Engineer: The target is a barstar (barnase inhibitor) domain-containing protein from Mycobacteriales: MSITRCVDLSAPRWLEQREEDWRRLAARGPVAFDKYARLRFIPDPSYPAQREGDAQRDPEGLSDNEQLEVVLAELARCTGTPDDCFFCIWDGWPSFTSDDPTPKVSIPNRDYFLFHGTLGDFADWDAQIKTLLDDLGDIGGAPTPAFVWPADHAWCVTCDIDPHCASIGAGLDAIDRLVADPRVDVVVDDPAREPPYYS

The starting nanobody, numbered sequentially, is: EVQLVESGGGLVQPGRSLTLSCAASGFTVSGSIMGWYRQAPGKQRELVAAIHNYGTIYADSVKGRFTISRDNAKNSIYLQMNSLRPEDTALYYCAAILLGTGGKRYWGQGTQVTVSS

In silico complex, binder last:
């Protein structure tokens, strides 16, 4: 089974109907889960006003999408529907220049392309998305998905374009396992506090 | 009012260089995704390069030859185009994507680059 464009417009309705501030929803996901964490694609800033360009990245480390793949593999064990998952891509990425008439997922101030697949399909994310979105053919990789969730809504992974991290809302046991996983840098997140962002 | 004004286009020989400039007003370039696009006659508009707070993106056809940069103090972006080829001939557009307005895209009027012997 492969990732496909999703035509079931009822699947994203739970996000479209959220009443949270749109910035909160786009950056950190819905306030609907028992616990939250952040997958840090690079470490948090270590001093005031640090720029992202000054951050140390392990040249032998995982890419952002490879780190997300590890997280999604663990989250597959935390849903009754790991084969029935939805993926969003923000339609505003610079590579998108054509008018795609396919209906999109909408929240205030963000529109997204919608895809369906299994969590196992994410292993080939770059290649599969490039075949589905013609505008990406000449670009080295596919964008990180803006939202990923299973049909049973057991969790939601959210990644906006600016933060150096993805937000994870899930059950307590799922978050505890992710924080303990040495392959990725997942830290517990307090949804009432703003994360430390680069300048 | 959002405005983008491109400059620096012209006629050049293959192998030469040009620098395009885009002066922005009505918003800050540091709070936006900024990009250069081009459209050759009979072709669709395509991304050349983009810059945002997380990094830069280049089309494969220009990687290694073109460099996008941003000067926040001048509220401007630039495209350094080296080793120009005839297939780089196009109308080059500056664009801004304002994140707080739902990703609305704003375009300049364009500046012509012609690479010909």
């Amino acid at each position: 089974m492969s990732i496909t464009r999703c035509v079931d417009l009822s699947a994203p309705r739970w996000l479209e109907q959220r009443e949270e501030d749109w910035r909160r929803l786009a950056a950190r996901g819905p306030v609907a889960f028992d616990k939250y964490a952040r997958l840090r694609f690079i470490p948090d800033p270590s001093y005031p006003a640090q720029r992202e360009g000054d951050a140390q990245r392990d040249p032998e480390g995982l890419s952002d999408n490879e780190q997300l793949e590890v997280v999604l593999a663990e989250l597959a064990r935390c849903t009754g529907t790991p084969d029935d998952c939805f993926f969003c891509i923000w339609d505003g990425w610079p590579s998108f220049t054509s008018d795609d008439p396919t209906p999109k997922v909408s929240i205030p101030n963000r529109d997204y392309f919608l895809f369906h697949g299994t969590l196992g399909d994410f292993a080939d994310w770059d290649a599969q998305i490039k075949t589905l979105l013609d505008d990406l053919g000449d670009i080295g990789g596919a964008p990180t998905p803006a939202f990923v969730w299973p049909a049973d809504h057991a969790w939601c992974v959210t990644c906006d374009i600016d933060p150096h991290c993805a937000s994870i809302g899930a059950g307590l046991d799922a978050i505890d396992r992710l924080v303990a996983d040495p392959r990725v840098d997942v830290v517990v997140d307090d949804p009432a506090r703003e994360p430390p962002y680069y300048s | 009012e959002v405005q983008l004004v491109e400059s620096g286009g012209g006629l050049v020989q293959p192998g030469r260089s040009l620098t395009l400039s885009c002066a922005a007003s009505g918003f800050t370039v540091s709070g936006s995704i900024m990009g250069w696009y081009r459209q050759a006659p009979g072709k669709q508009r395509e991304l050349v390069a983009a810059i945002h707070n997380y990094g830069t993106i280049y089309a494969d056809s220009v990687k290694g030859r073109f460099t996008i940069s941003r000067d926040n103090a001048k509220n401007s972006i630039y495209l350094q185009m080296n080793s120009l080829r005839p297939e780089d001939t196009a109308l080059y557009y500056c664009a801004a994507i304002l994140l707080g307005t739902g990703g609305k895209r704003y375009w300049g009027q364009g500046t012509q680059v012609t690479v010909s012997s």

Analyst: All structures and outcomes here are computed predictions, untested by experiment.

Engineer: Round 1 is A50N/H52Y in the binder's CDR2. A50 rests on target P94, and H52 grazes target W93. Does the pair weaken binding?

Analyst: Yes, predicted binding falls sharply. The variant has no reliable docking position, so its contacts are unknown. Both replacements are larger and may crowd this target loop.

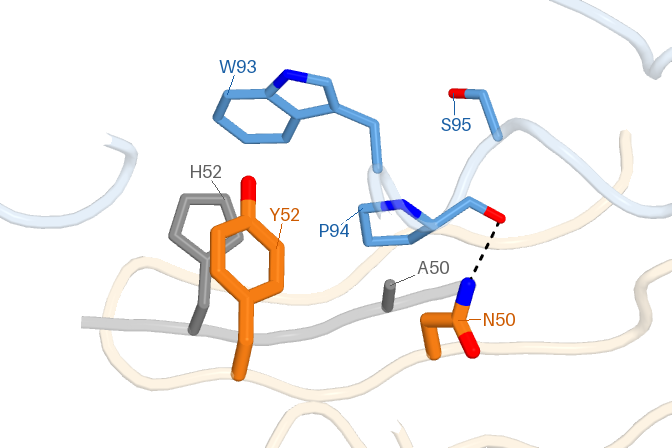
A50N/H52Y near target W93, P94 and S95, with old side chains gray, new ones orange and target residues blue. In every panel, a dashed line is a polar contact in that particular model; the text follows the consensus of the predictions, so the two can differ.

Engineer: Round 2 is N53D/R105F. N53 brushes target E52 and D162, while R105 in CDR3 hydrogen-bonds to the backbone of target G92, W93 and F96. Is this likely to strengthen binding?

Analyst: No, it is predicted to weaken it greatly, with no dependable pose. Phenylalanine cannot make those hydrogen bonds, and aspartate may repel the two target acids.

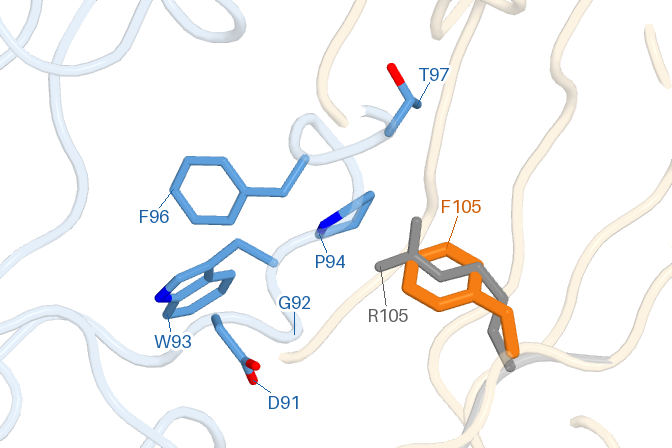
R105F beside target G92, W93 and F96, overlaid on the earlier pose.

Engineer: In round 3, can I order I33N/Y54G without worrying about losing binding? I33 in CDR1 lies against target W90 and P94, and Y54 in CDR2 against target E52.

Analyst: No, expect a large drop. The placement is uncertain, but asparagine probably suits those nonpolar rings poorly, and glycine gives up the tyrosine's packing surface.

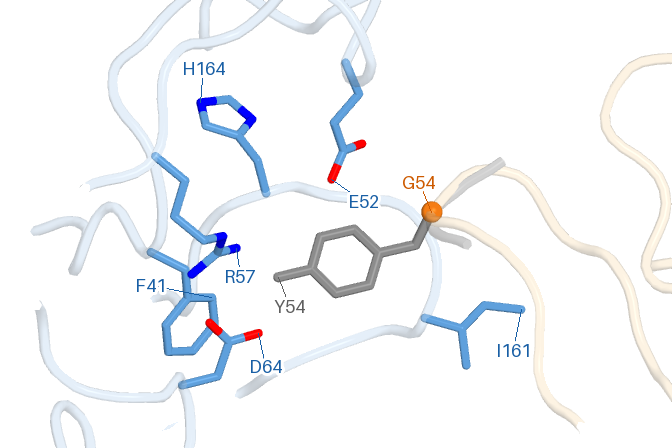
Y54G near target E52, R57 and D64, overlaid on the earlier pose.

Engineer: Round 4 is I97Y/L99Y in CDR3. I97 contacts target W90 and P94. L99 contacts target W90 and I161, and its backbone hydrogen-bonds to target R110. Tell me what this does to affinity.

Analyst: It lowers predicted affinity severely, and no clear binding mode emerges. Two bulky tyrosines may not fit where the aliphatic side chains meet target W90.

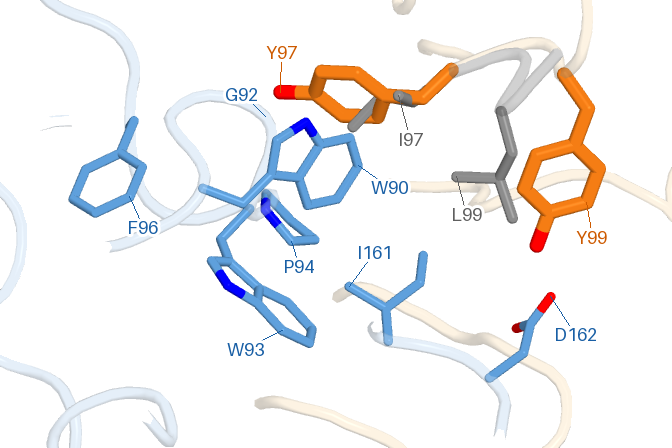
I97Y/L99Y near target W90, P94 and I161, overlaid on the earlier pose.

Engineer: Round 5, I33V/R105N, changes the isoleucine on target W90 and P94 and the arginine bonded to that loop's backbone. Determine whether binding rises.

Analyst: No, computed binding falls steeply. The new contacts are unresolved, but both side chains are shorter and may no longer reach their partners.

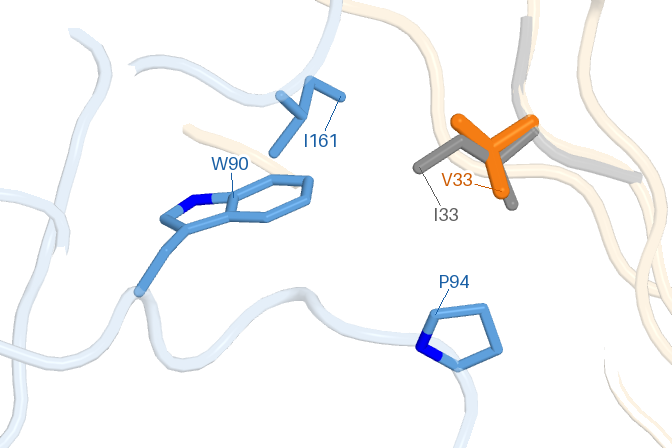
I33V near target W90, P94 and I161, overlaid on the earlier pose.

Engineer: Round 6 is I57V/I97L. I57 in CDR2 leans on target I139, and I97 on target W90 and P94. Does this give stronger binding than the template, our best design so far?

Analyst: No, modelled binding is much weaker, with no trustworthy pose. Both substitutions stay hydrophobic, which suggests that exact shape matters at one or both sites.

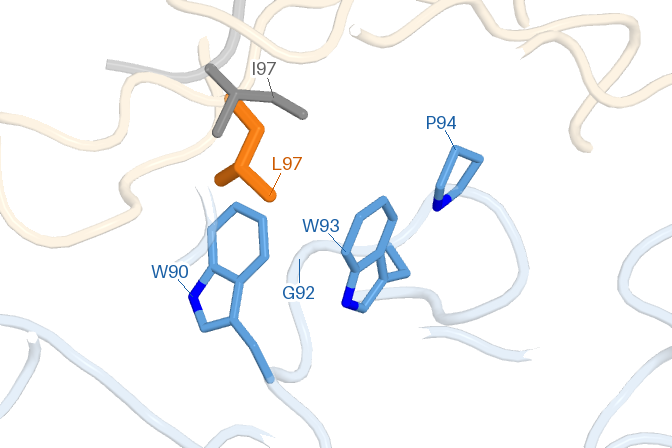
I97L beside target W90, W93 and P94.

Engineer: Round 7 is N53R/I97D. N53 sits at the edge of target E52 and D162, and I97 meets target W90 and P94. Does this weaken binding?

Analyst: Yes, predicted binding is plainly weaker, and the binder cannot be placed reliably. Arginine might suit the nearby acids, but burying aspartate against nonpolar rings probably costs more.

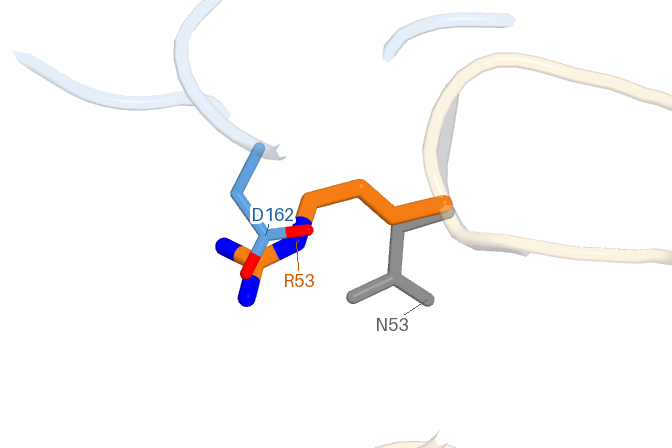
N53R near target D162, overlaid on the earlier pose.

Engineer: Round 8 is Y58R/R105K. Y58 in CDR2 skims target I139, and R105 bonds to the target backbone. Is stronger binding likely?

Analyst: No, a large loss is predicted, without a settled pose. Lysine keeps the charge but lacks arginine's spread of hydrogen-bond donors. That may matter, though losing the binder's Y58 could too.

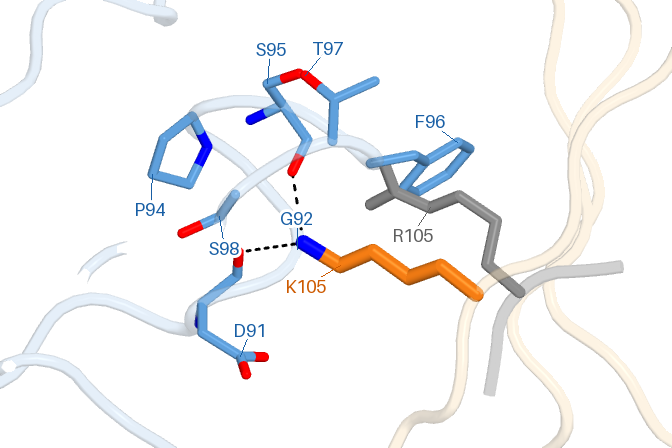
R105K beside target G92, P94 and F96.

Engineer: Round 9, Y54W/R105Q, replaces the tyrosine on target E52 and the arginine bonded to target G92, W93 and F96. Can I order it without risking binding?

Analyst: No, binding is expected to drop. There are no dependable contacts to inspect, but the shorter, neutral glutamine may fail to span the same backbone groups.

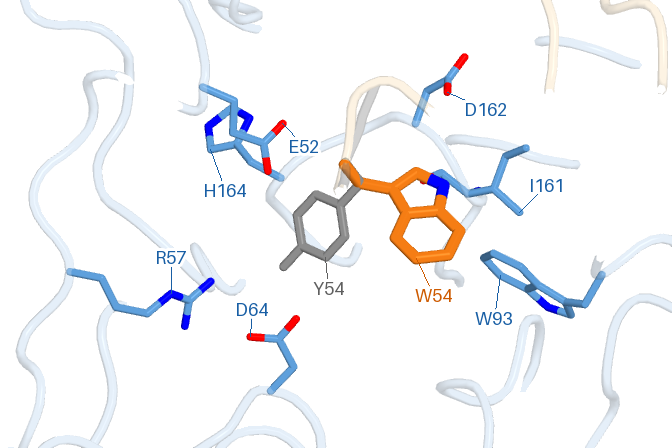
Y54W near target E52, R57 and D64, overlaid on the earlier pose.

Engineer: Round 10 is I57K/G102D. I57 rests against target I139, and G102 in CDR3 makes only glancing contact with target N109 and R110. What happens to affinity?

Analyst: Predicted affinity goes down, and the variant's position on the target is unclear. Aspartate might suit target R110, but a charged lysine is probably a poor partner for nonpolar target I139. Losing glycine's flexibility could also hurt.

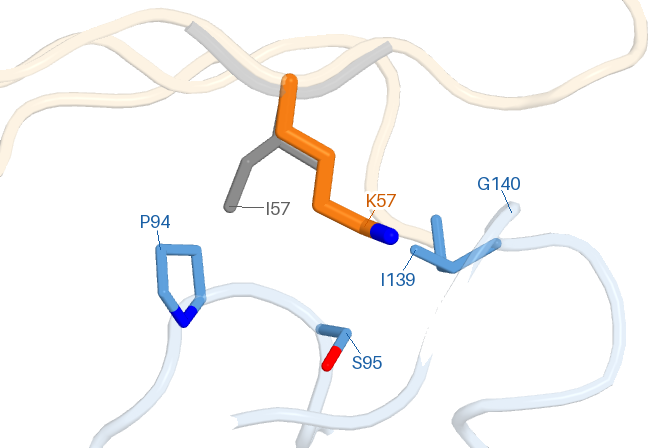
I57K near target P94, S95, I139 and G140, overlaid on the earlier pose.

Engineer: Round 11 is Y54E/R105Q. Y54 lies against target E52, and R105 bonds to the backbone of target G92, W93 and F96. Determine whether binding rises.

Analyst: No, predicted binding ends far below the template's, again with uncertain docking. Round 9 shares R105Q and loses less, so glutamate seems worse than tryptophan at binder position 54, perhaps because target E52 repels it.

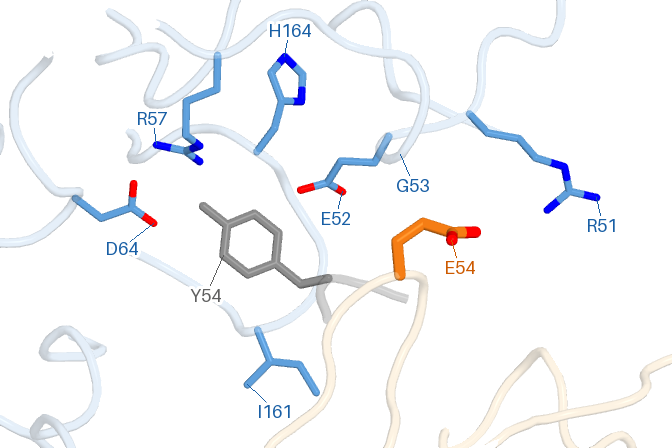
Y54E near target E52, R57 and D64, overlaid on the earlier pose.

Engineer: Round 12 is I33W/N53H. I33 sits on target W90 and P94, and N53 lightly touches target E52 and D162. Does this bind more strongly than the template?

Analyst: Yes, stronger binding is predicted, and this becomes the template. W33 packs against target W93 and P94, while H53 only grazes target E52, D162 and S199. The broad indole ring plausibly improves packing, though the pair doesn't isolate its effect.

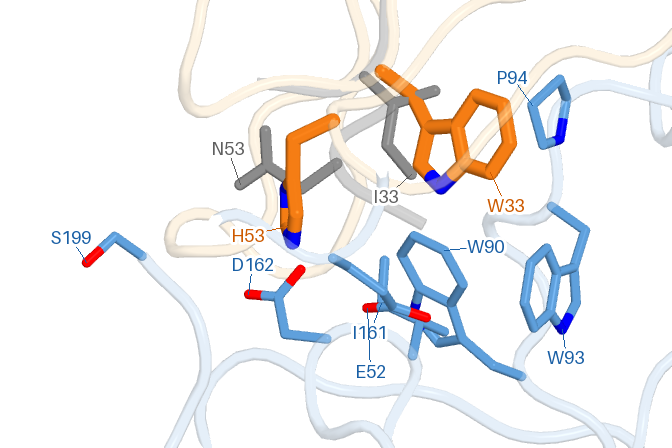
I33W/N53H near target E52, W93, P94 and D162.

Engineer: Round 13, W33V/R105I, changes that tryptophan on target W93 and P94, plus the arginine bonded to the loop backbone. Does it weaken binding?

Analyst: Yes, computed binding is far weaker, with no clear pose. Valine offers much less surface and isoleucine's side chain cannot hydrogen-bond, so both holds on the loop may loosen.

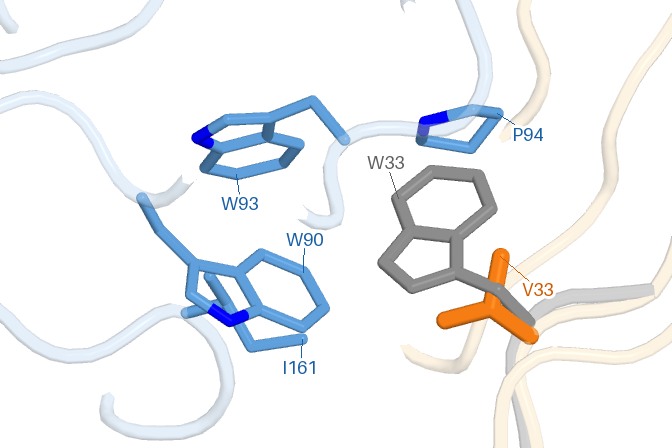
W33V near target W90, W93 and P94, overlaid on the earlier pose.

Engineer: Round 14 is A59W/R105Q. A59 in CDR2 just reaches target D138 and I139, and R105 bonds to target G92, W93 and F96. Is this likely to strengthen binding?

Analyst: No, it is expected to weaken it greatly, and the docking is unresolved. Tryptophan may be too bulky here, and glutamine may again miss the backbone bonds.

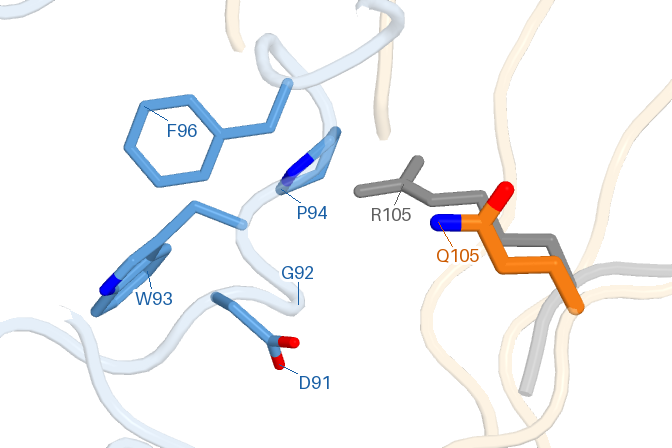
R105Q beside target G92, W93 and F96, overlaid on the earlier pose.

Engineer: Round 15 is L99D/R105M. L99 lies against target W90 and I161, with a backbone bond to target R110, and R105 holds the loop backbone. Is it safe to order?

Analyst: No, expect a severe loss of binding. No pose is convincing, but a charge on a hydrophobic patch and the loss of arginine's donors are both plausible causes.

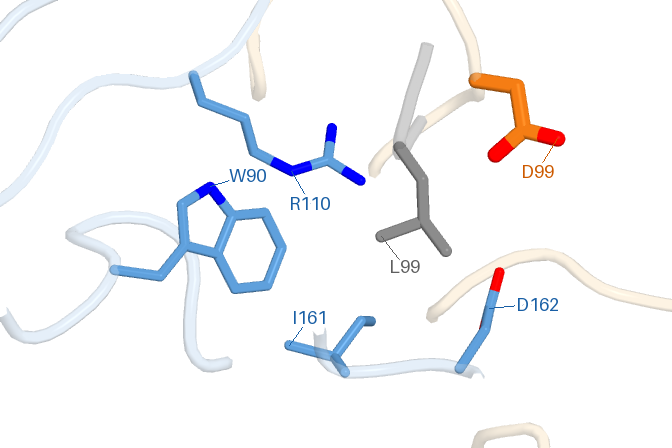
L99D near target W90, R110 and I161, overlaid on the earlier pose.

Engineer: Round 16 is G100N/G103P in CDR3. G100 brushes target W22, N109 and R110, and G103 brushes target W90 and N109. Tell me the effect on affinity.

Analyst: It raises predicted affinity, and both substitutions join the template. P103 packs against target D91 and D111, while N100 only skims target W22, R23 and N109. Replacing flexible glycines may steady CDR3, and proline adds contact surface, but their shares can't be separated.

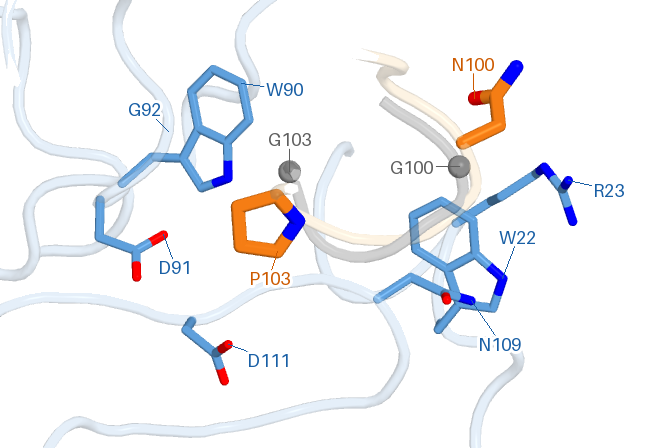
G100N/G103P near target W22, R23, D91, N109 and D111.

Engineer: Round 17 is H52N/R105Y. H52 now grazes target D162, and R105 bonds to the backbone of target G92, W93, P94 and F96. Determine whether binding rises.

Analyst: No, modelled binding falls a long way, with no reliable placement. Tyrosine probably cannot reproduce arginine's hydrogen bonds, though H52N may contribute.

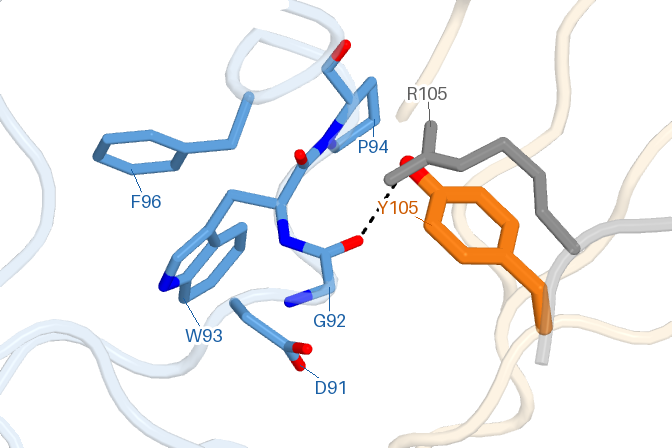
R105Y beside target G92, W93, P94 and F96.

Engineer: Round 18 is H53N/G55R in CDR2. H53 only just reaches target S199, and G55 has no consistent target contact. Does this bind more strongly than the template?

Analyst: Yes, predicted binding is stronger, and both are kept. R55 forms a salt bridge with target D64 and bonds to the backbone of target I161. N53 hydrogen-bonds to target E52 and D162. Binder W33 gains packing against target I161, and binder Y54 against target I42 and R57. Binder R45 loses a backbone bond to target T97, while binder D60 sheds a like-charge approach to target D138. Since N53 makes only slight contact in the starting design, R55 may be drawing CDR2 into place, though it is never tried alone.

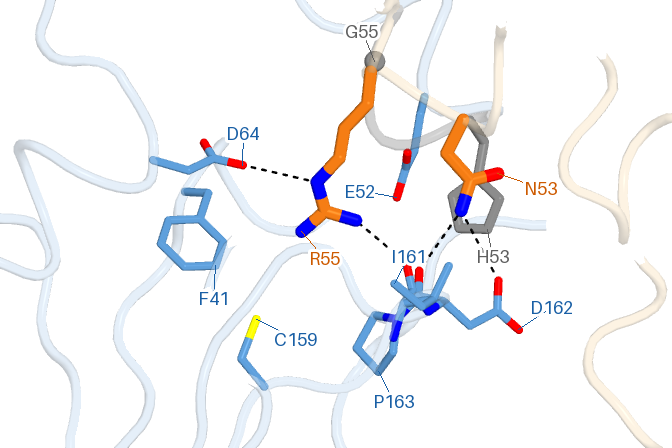
H53N/G55R near target E52, D64, I161 and D162, with the two binders overlaid.

Engineer: Which design is best overall?

Analyst: The one carrying I33W/G55R/G100N/G103P, with a confidently modelled interface and far better predicted binding than the start: EVQLVESGGGLVQPGRSLTLSCAASGFTVSGSWMGWYRQAPGKQRELVAAIHNYRTIYADSVKGRFTISRDNAKNSIYLQMNSLRPEDTALYYCAAILLNTGPKRYWGQGTQVTVSS

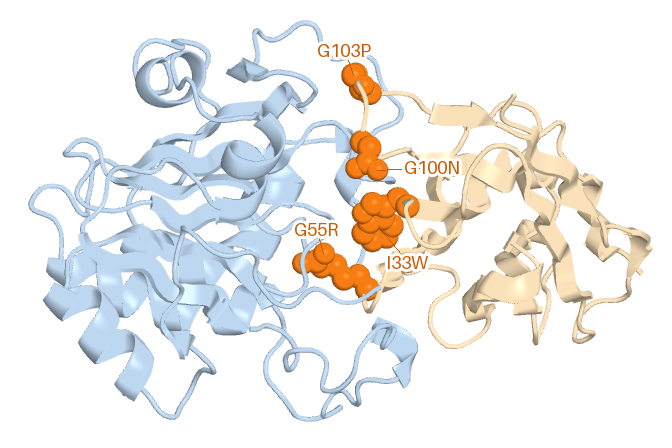
The whole final complex, target pale blue and binder pale orange, with side chains that differ from the start as orange spheres.

Engineer: What does this target want from a binder?

Analyst: The predictions favor nonpolar packing around target W90, W93 and P94, from binder W33, a small A50, and aliphatic I57, I97 and L99, supported by framework Y37 and L47. They favor arginine at binder position 105 to bond to that loop's backbone, as every variant replacing it fares worse. Against target E52, D64 and D162, they favor hydrogen-bonding H52 and N53, aromatic Y54 and positive R55 on the binder. In CDR3, they also favor the pair N100 and P103.

All substitutions come in pairs, so single-position preferences are inferences. On that basis, avoid losing R105, adding acids beside the target's acids, and putting charges or ill-fitting shapes into the hydrophobic contacts.